Biochemist: The target is a DUF2171 domain-containing protein from a Chloroflexota bacterium: MTDAPNEHAPEARADGSPRVGATLAGAGGRRIGRVDAVFADYLLVRTAGLLPVDLYVPRVEVAGEGDRLAVEIGPDEAYARWHRPLKRAPHD

The starting nanobody, numbered sequentially along its chain, is: QVQLVESGGGLVQPGRSLRLSCAASGYVFNINSRAWYRQAPGKQRELVASIWPLGTINYADSVKGRFTISRDNGKNTVYLQMNSLKPEDTAVYYCNVLFTSYWGQGTQVTVSS

Predicted starting complex, target first:
């Protein structure tokens, strides 16, 4: 048994944890933002654009691993669900 | 570590059906997202169907209307119901935790008269 059907094994992270600095993609491949911090239950994601905000993204709703991360909702819905103005990430 | 075990493959005649299962054990934070891929000899592996944590489902154009992905969260199991099978569906079918390096060993599906 192999991780892939060809002669090359895919590169894997030890536990597949999201990586700080990874881009979070959303519906239709649209960019949500960049991961600023990884916590036990959520990712802190900073949105792109002229007025960046911080989103509290539940880890269980994130597909992927390492640098390849996605959620199934788009940027507007992500803001509506995950923007929490009282929780800010002071650091990267 | 997570393990994915596919089952339900076999040899069937065109027009018949098969149901594949992908049972997961162990832990990964995104276990609720799964995909089925397939690979025929000499061809690139292709996405067949995926199911996302909130329930969004995608299918390859070649299987829309014939295949149905579903999930039983109580059993950590994802299914692929394959109806109206055609010879071009012949492939090894792989289960994957969506967008990750976690793969099952594969199960062979052969559609032949």
């Amino acid at each position: 048994m192999t991780d892939a059907p060809n002669e090359h094994a895919p590169e894997a992270r030890a536990d597949g944890s999201p990586r700080v600095g990874a881009t979070l993609a959303g519906a239709g491949g649209r960019r949500i933002g960049r991961v600023d911090a990884v916590f036990a239950d959520y990712l802190l994601v900073r949105t792109a654009g002229l007025l960046p905000v911080d989103l509290y993204v539940p880890r269980v709703e994130v597909a992927g691993e390492g640098d390849r991360l996605a959620v199934e909702i788009g940027p507007d819905e992500a803001y509506a669900r995950w923007h929490r103005p009282l929780k800010r990430a002071p650091h990267d | 570590q997570v393990q994915l075990v596919e089952s339900g493959g076999g040899l069937v005649q065109p027009g018949r059906s098969l149901r594949l299962s992908c049972a997961a054990s162990g832990y990964v934070f995104n276990i609720n997202s799964r995909a089925w891929y397939r690979q025929a000899p000499g061809k690139q592996r292709e996405l067949v169907a995926s199911i996302w944590p909130l329930g969004t489902i995608n299918y390859a154009d070649s299987v829309k209307g014939r295949f149905t992905i579903s999930r039983d969260n109580g059993k950590n199991t994802v299914y692929l119901q394959m109806n109206s099978l055609k010879p071009e569906d012949t492939a090894v079918y792989y289960c994957n935790v969506l967008f990750t390096s976690y793969w099952g060993q594969g199960t062979q599906v052969t559609v032949s008269s």

Structural biologist: Every structure and binding outcome here comes from computational prediction rather than measurement.

Biochemist: Does the first candidate, P53A with Y102F, weaken binding?

Structural biologist: No, it is predicted to strengthen it, and becomes the parent for further swaps. In CDR2, Ala53 keeps proline's contact with target Glu61 and adds a backbone hydrogen bond to Glu72. In CDR3, Phe102 settles against target Ala14, Asp15 and Gly16, which tyrosine only grazes. Either swap could be responsible.

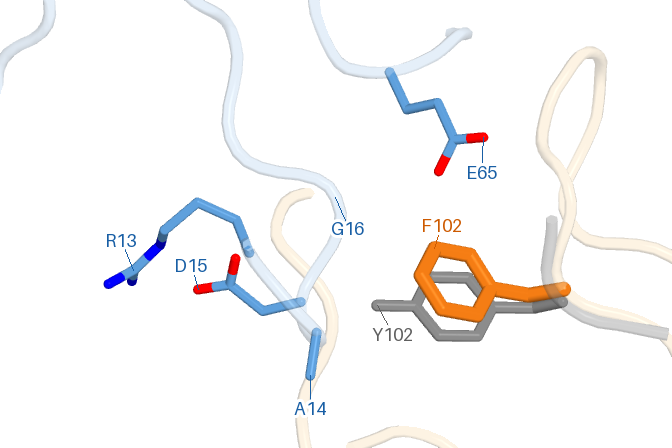
Y102F beside target Arg13 to Gly16 and Glu65, with the old side chain gray, the new one orange and target residues blue. Each close-up shows one of several predicted models, with close polar atoms joined by dashes; the text goes by what most predictions agree on, which may be fewer bonds.

Biochemist: What do you predict W52F does to complex formation?

Structural biologist: It is predicted to be strongly disfavoured. The binder's Trp52 spans target Ala63, Ala70, Val71 and Glu72, while phenylalanine reaches only Ala63 and Glu72. The smaller ring seems unable to cover the strand residues Ala70 and Val71.

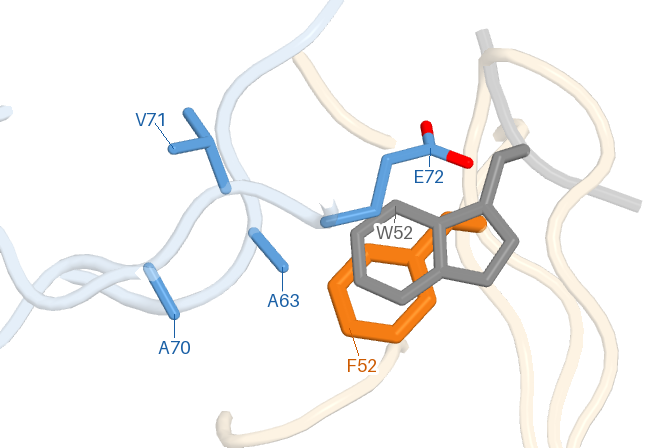
W52F with target Ala63, Ala70, Val71 and Glu72.

Biochemist: Would N32K with S101A make the binder better?

Structural biologist: Probably not; it looks far worse in the model. The binder's Asn32 hydrogen-bonds to the backbone of target Val60, whereas lysine finds no stable partner. Binder Ala101 keeps the backbone bond to target Glu65 but lacks the hydroxyl for serine's second bond. I can't divide the blame between them.

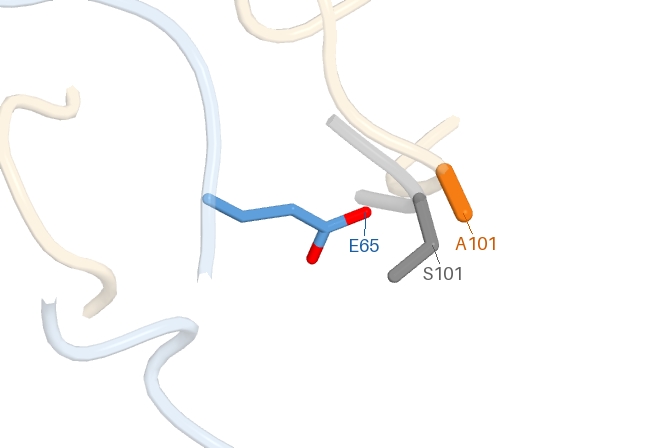
S101A beside target Glu65.

Biochemist: Is S33Q something I'd regret ordering?

Structural biologist: No, it improves predicted binding, and this candidate becomes the parent. Ser33 in CDR1 hardly reaches target Ala63. Glutamine lies against Glu61 and Ala63 and hydrogen-bonds to the backbone of Val62 between them. Its extra length apparently carries a polar group across a gap that serine cannot bridge.

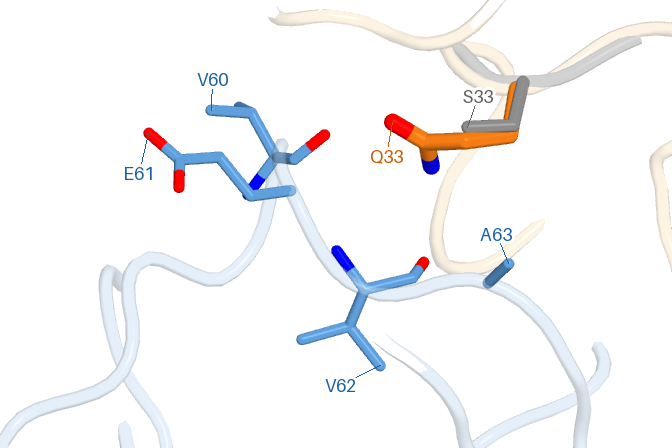
S33Q alongside target Val60 to Ala63.

Biochemist: Your verdict on F29L with F99L?

Structural biologist: Detrimental, by prediction. The binder's Phe29 rests on target Gly16, Ser17, Pro18 and Arg59, and its backbone hydrogen-bonds to Asp15 and Arg59. Leucine retains only glancing contact. In CDR3, Leu99 largely gives up phenylalanine's contact with target Ala70. This pair alone can't tell us which loss matters.

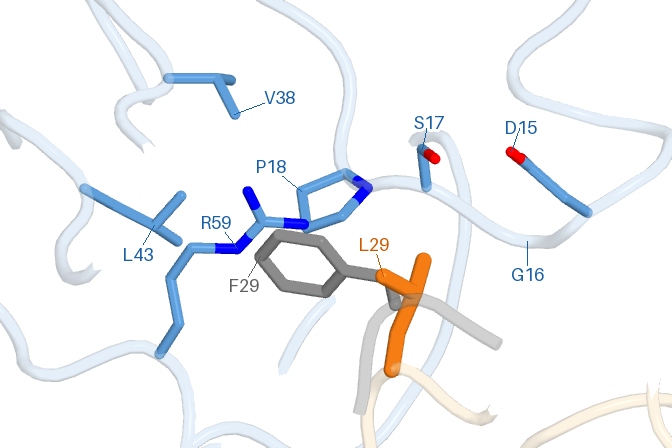
F29L among target Asp15 to Pro18, Val38, Leu43 and Arg59.

Biochemist: Does F29L alone weaken binding?

Structural biologist: Yes, it is expected to. Leu29 packs against only target Arg59, and the binder's neighbouring Asn30 trades hydrogen bonds to the backbones of target Arg59 and Val60 for one to Gly64. That suggests the ring both covers target surface and helps position CDR1.

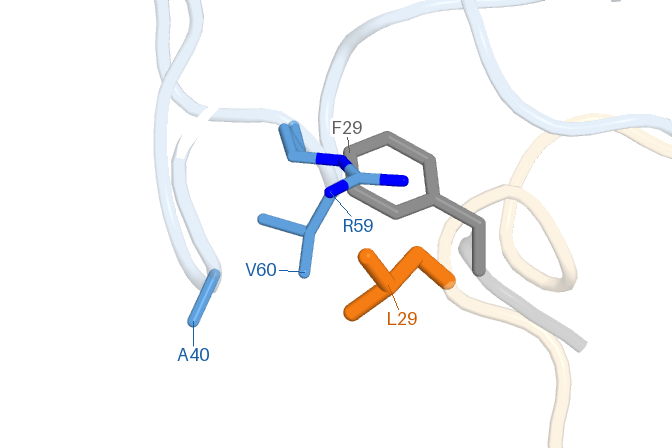
F29L near target Ala40, Arg59 and Val60, with the old binder laid onto the new pose.

Biochemist: How should S101N affect complex formation?

Structural biologist: The prediction is unfavourable. The binder's Asn101 keeps the backbone hydrogen bond to target Glu65 but loses the side-chain one, just as alanine does. Polarity alone seems insufficient: serine's short hydroxyl probably has the geometry to meet that carboxylate.

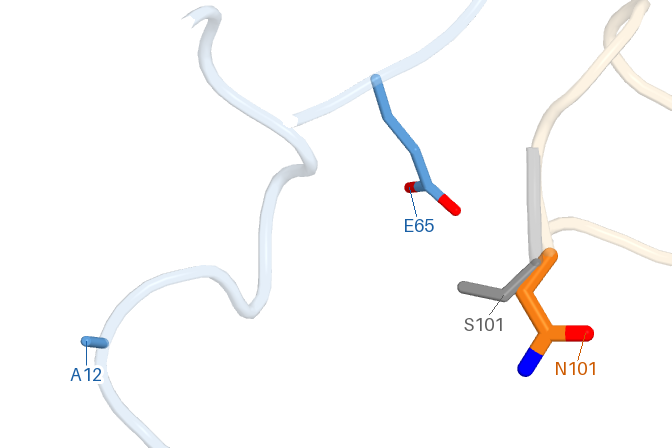
S101N with target Ala12 and Glu65.

Biochemist: Would F99L by itself make the binder better?

Structural biologist: Probably not; predicted binding looks about the same, so the parent keeps Phe99. Leucine only brushes target Ala70, where phenylalanine sits snugly, but that contact seems to count for little. This points to F29L as the main liability in the earlier pair.

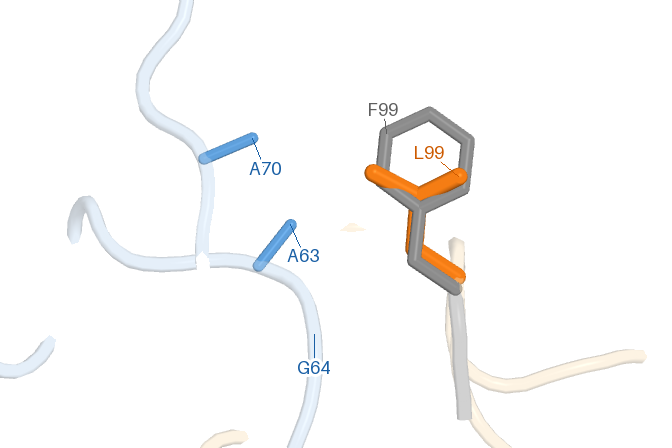
F99L near target Ala63, Gly64 and Ala70.

Biochemist: Would I regret ordering W52Y?

Structural biologist: Probably; computed binding gets much worse. This candidate has no reliable modelled placement, so I can't describe its contacts. Tyrosine, like phenylalanine, may be too small to replace the binder's tryptophan across target Ala63 and Ala70 to Glu72.

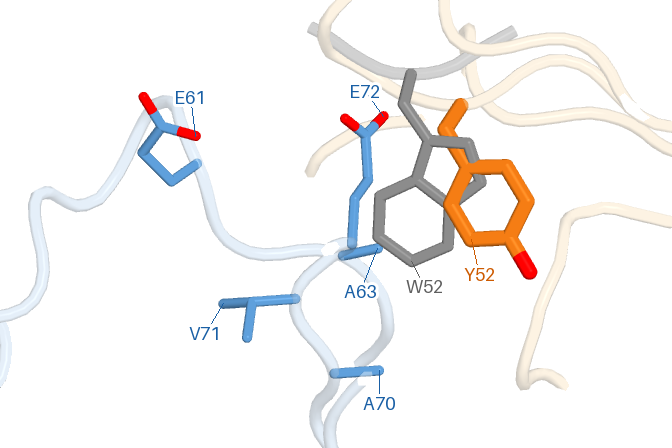
W52Y with target Glu61, Ala63 and Ala70 to Glu72.

Biochemist: And the verdict on T56G?

Structural biologist: Detrimental in the model. Thr56 in CDR2 leans on target Glu72 and hydrogen-bonds to it through both backbone and side chain. Glycine scarcely meets it, and binder Leu54 loses its hold on Glu72 too. Beyond removing a hydroxyl, glycine may loosen the loop around that glutamate.

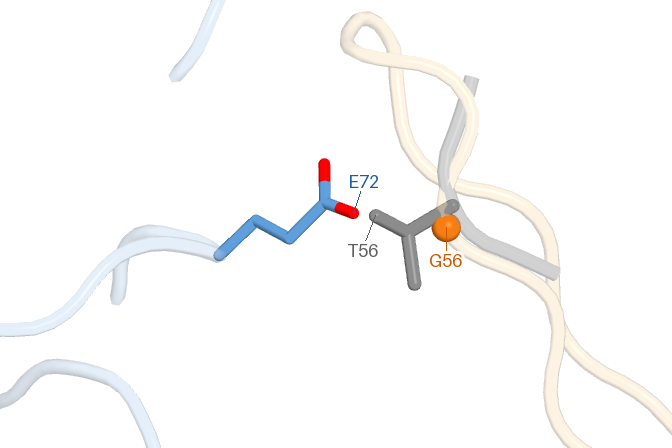
T56G beside target Glu72.

Biochemist: Does L98D weaken binding?

Structural biologist: Yes, sharply, according to the prediction. The parent's Leu98 covers target Ala63 and pairs backbone to backbone with Gly64. The aspartate candidate cannot be placed with confidence. A plausible reason is the cost of pulling a charge out of water against a nonpolar residue in an already acidic loop.

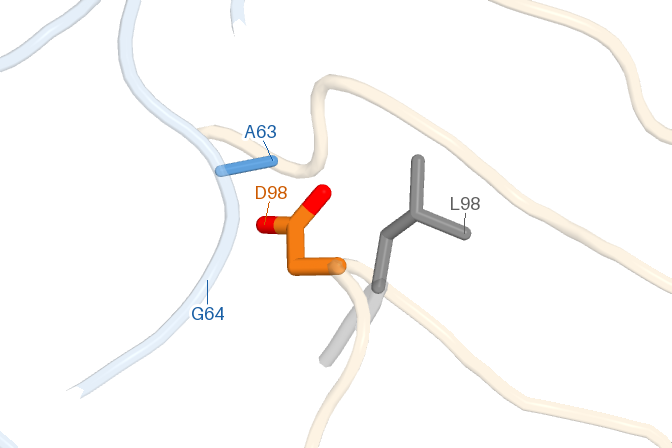
L98D with target Ala63 and Gly64.

Biochemist: What is your prediction for complex formation with F29Y?

Structural biologist: It is predicted to be disfavoured. Tyr29 still touches target Pro18 and Arg59, and adds Val62 and a hydrogen bond to the Gly64 backbone. However, phenylalanine's contacts with target Asp15 to Ser17 disappear, as do binder Asn30's bonds to target Arg59 and Val60. Accommodating the hydroxyl seems to shift CDR1, costing more than the new bond repays.

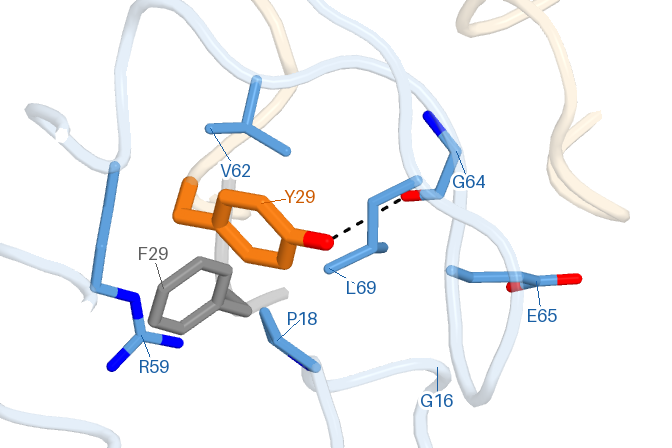
F29Y among target Gly16, Pro18, Arg59, Val62 and Gly64.

Biochemist: Would G55H with T100R improve the binder?

Structural biologist: Probably not; the prediction is far worse, with no dependable pose. In the parent, Gly55 lies at the edge of target Glu72, and Thr100 fits against target Gly64 and Glu65. Histidine might strain the CDR2 turn, or arginine might be too bulky despite its complementary charge, but the cause is unresolved.

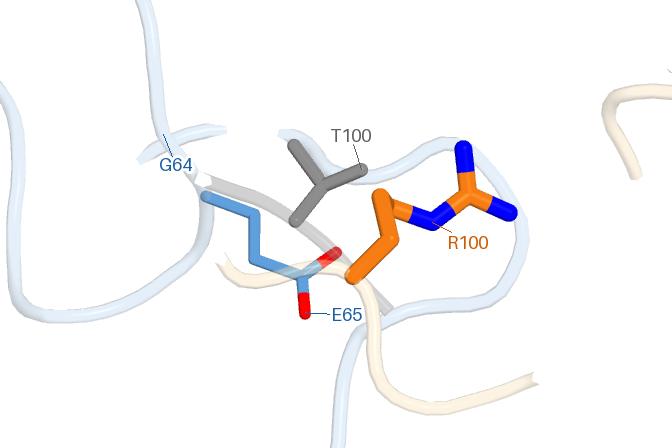
T100R near target Gly64 and Glu65, with the candidate laid onto the parent's pose.

Biochemist: Binding-wise, is V28Y an order I'd regret?

Structural biologist: Probably; expected binding falls steeply. The binder's Val28 only skims target Asp15, while tyrosine contacts Gly16 and hydrogen-bonds to the Gly64 backbone. Meanwhile, binder Phe29 loses its bonds to target Asp15 and Arg59 and its packing against Arg59. The new ring appears to gain contacts at its neighbour's expense.

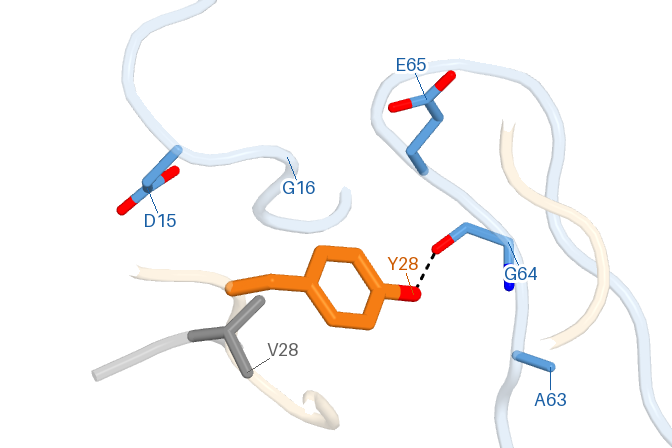
V28Y with target Asp15, Gly16 and Ala63 to Glu65.

Biochemist: What's the verdict on Y27L with L54F?

Structural biologist: Predicted to be highly detrimental. The binder's Tyr27 lies against target Asp15 and hydrogen-bonds to Arg59; leucine loses the bond and most of the packing. Binder Phe54 keeps leucine's contacts with target Glu61 and Glu72 and reaches Arg81, but drops the backbone bond to Glu72. Binder Phe29 and Asn30 also lose hydrogen bonds. Either swap, or both, could be at fault.

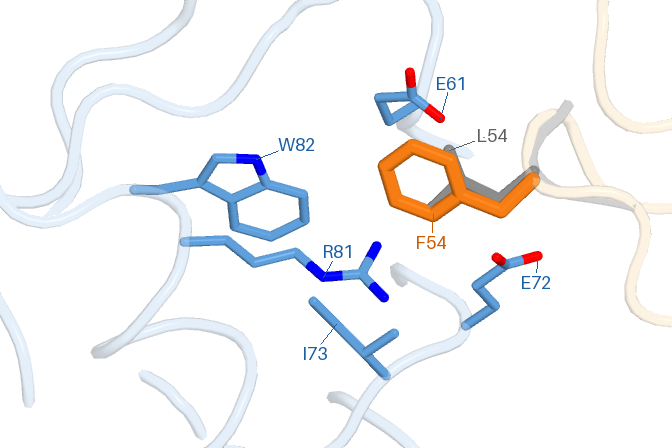
L54F among target Glu61, Glu72, Ile73, Arg81 and Trp82.

Biochemist: Does W52N weaken binding?

Structural biologist: Yes, the predicted loss is large, and the pose is too uncertain to interpret. Small, polar asparagine offers little to replace tryptophan's contact with target Ala63, Ala70, Val71 and Glu72. Together with the two aromatic replacements, this suggests the site needs the whole indole ring system.

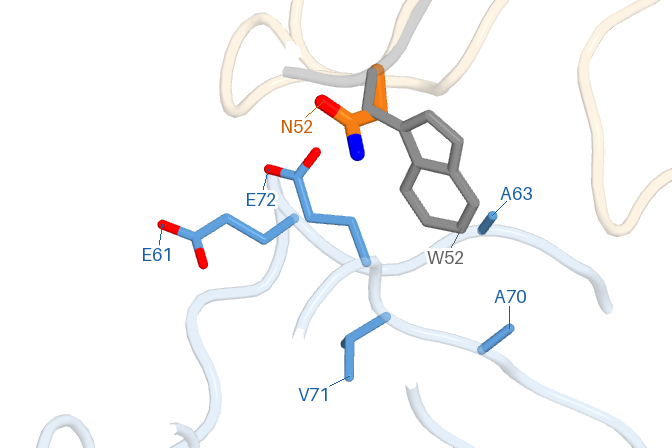
W52N near target Glu61, Ala63 and Ala70 to Glu72, with the candidate laid onto the parent's pose.

Biochemist: How do you expect complex formation to respond to Q33L with F99K?

Structural biologist: It is predicted to be disfavoured. The binder's Leu33 still touches target Ala63, but loses glutamine's contact with Glu61 and its bond to the Val62 backbone. Binder Lys99 retains contact with target Ala70 and adds Ala63. The missing amide is a reasonable suspect, though the new charge could also contribute.

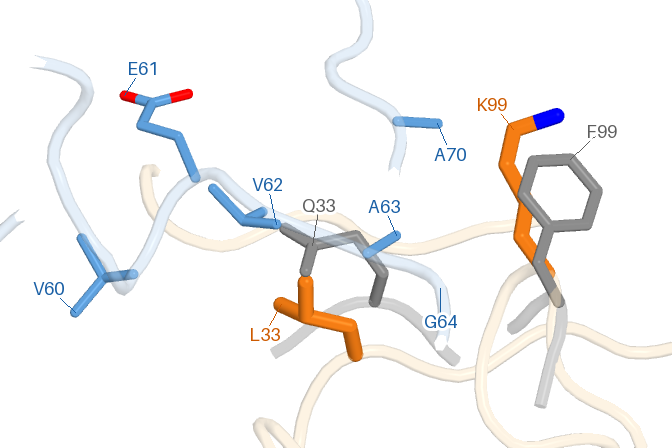
Q33L and F99K with target Val60 to Gly64 and Ala70.

Biochemist: Which design comes out best overall?

Structural biologist: The one carrying S33Q, P53A and Y102F. Its predicted binding is far better than the starting nanobody's, with moderate confidence in the modelled interface. Its sequence is: QVQLVESGGGLVQPGRSLRLSCAASGYVFNINQRAWYRQAPGKQRELVASIWALGTINYADSVKGRFTISRDNGKNTVYLQMNSLKPEDTAVYYCNVLFTSFWGQGTQVTVSS

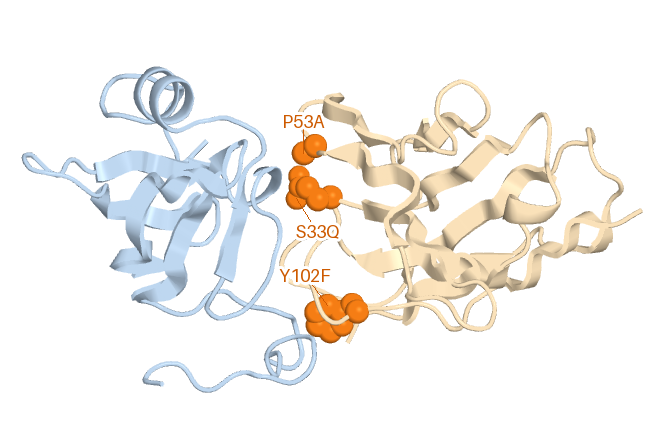
The final complex, with the target pale blue, the binder pale orange and side chains that differ from the start as orange spheres.

Biochemist: So what does this target want from a binder?

Structural biologist: The predictions favor two particular aromatic side chains on the binder: Trp52 across target Ala63 and Ala70 to Glu72, and Phe29 against target Gly16 to Pro18 and Arg59. Even close chemical relatives fare worse at both positions. They also favor nonpolar Leu98 over aspartate beside target Ala63.

Around these, they favor polar groups with suitable reach: binder Gln33 to the target's Val62 backbone, and the hydroxyls of binder Thr56 and Ser101 to target Glu72 and Glu65, respectively. Binder Ala53 and Phe102 are supported only as a pair, while position 99 tolerates leucine.

They argue against shrinking the binder's Trp52, putting an acid at 98, removing those hydroxyls or adding bulk at 28. Above all, they favor preserving the CDR1 hydrogen bonds from Tyr27, Phe29 and Asn30 when seeking new contacts, since several candidates that gain a contact while disturbing that network are predicted to bind less well.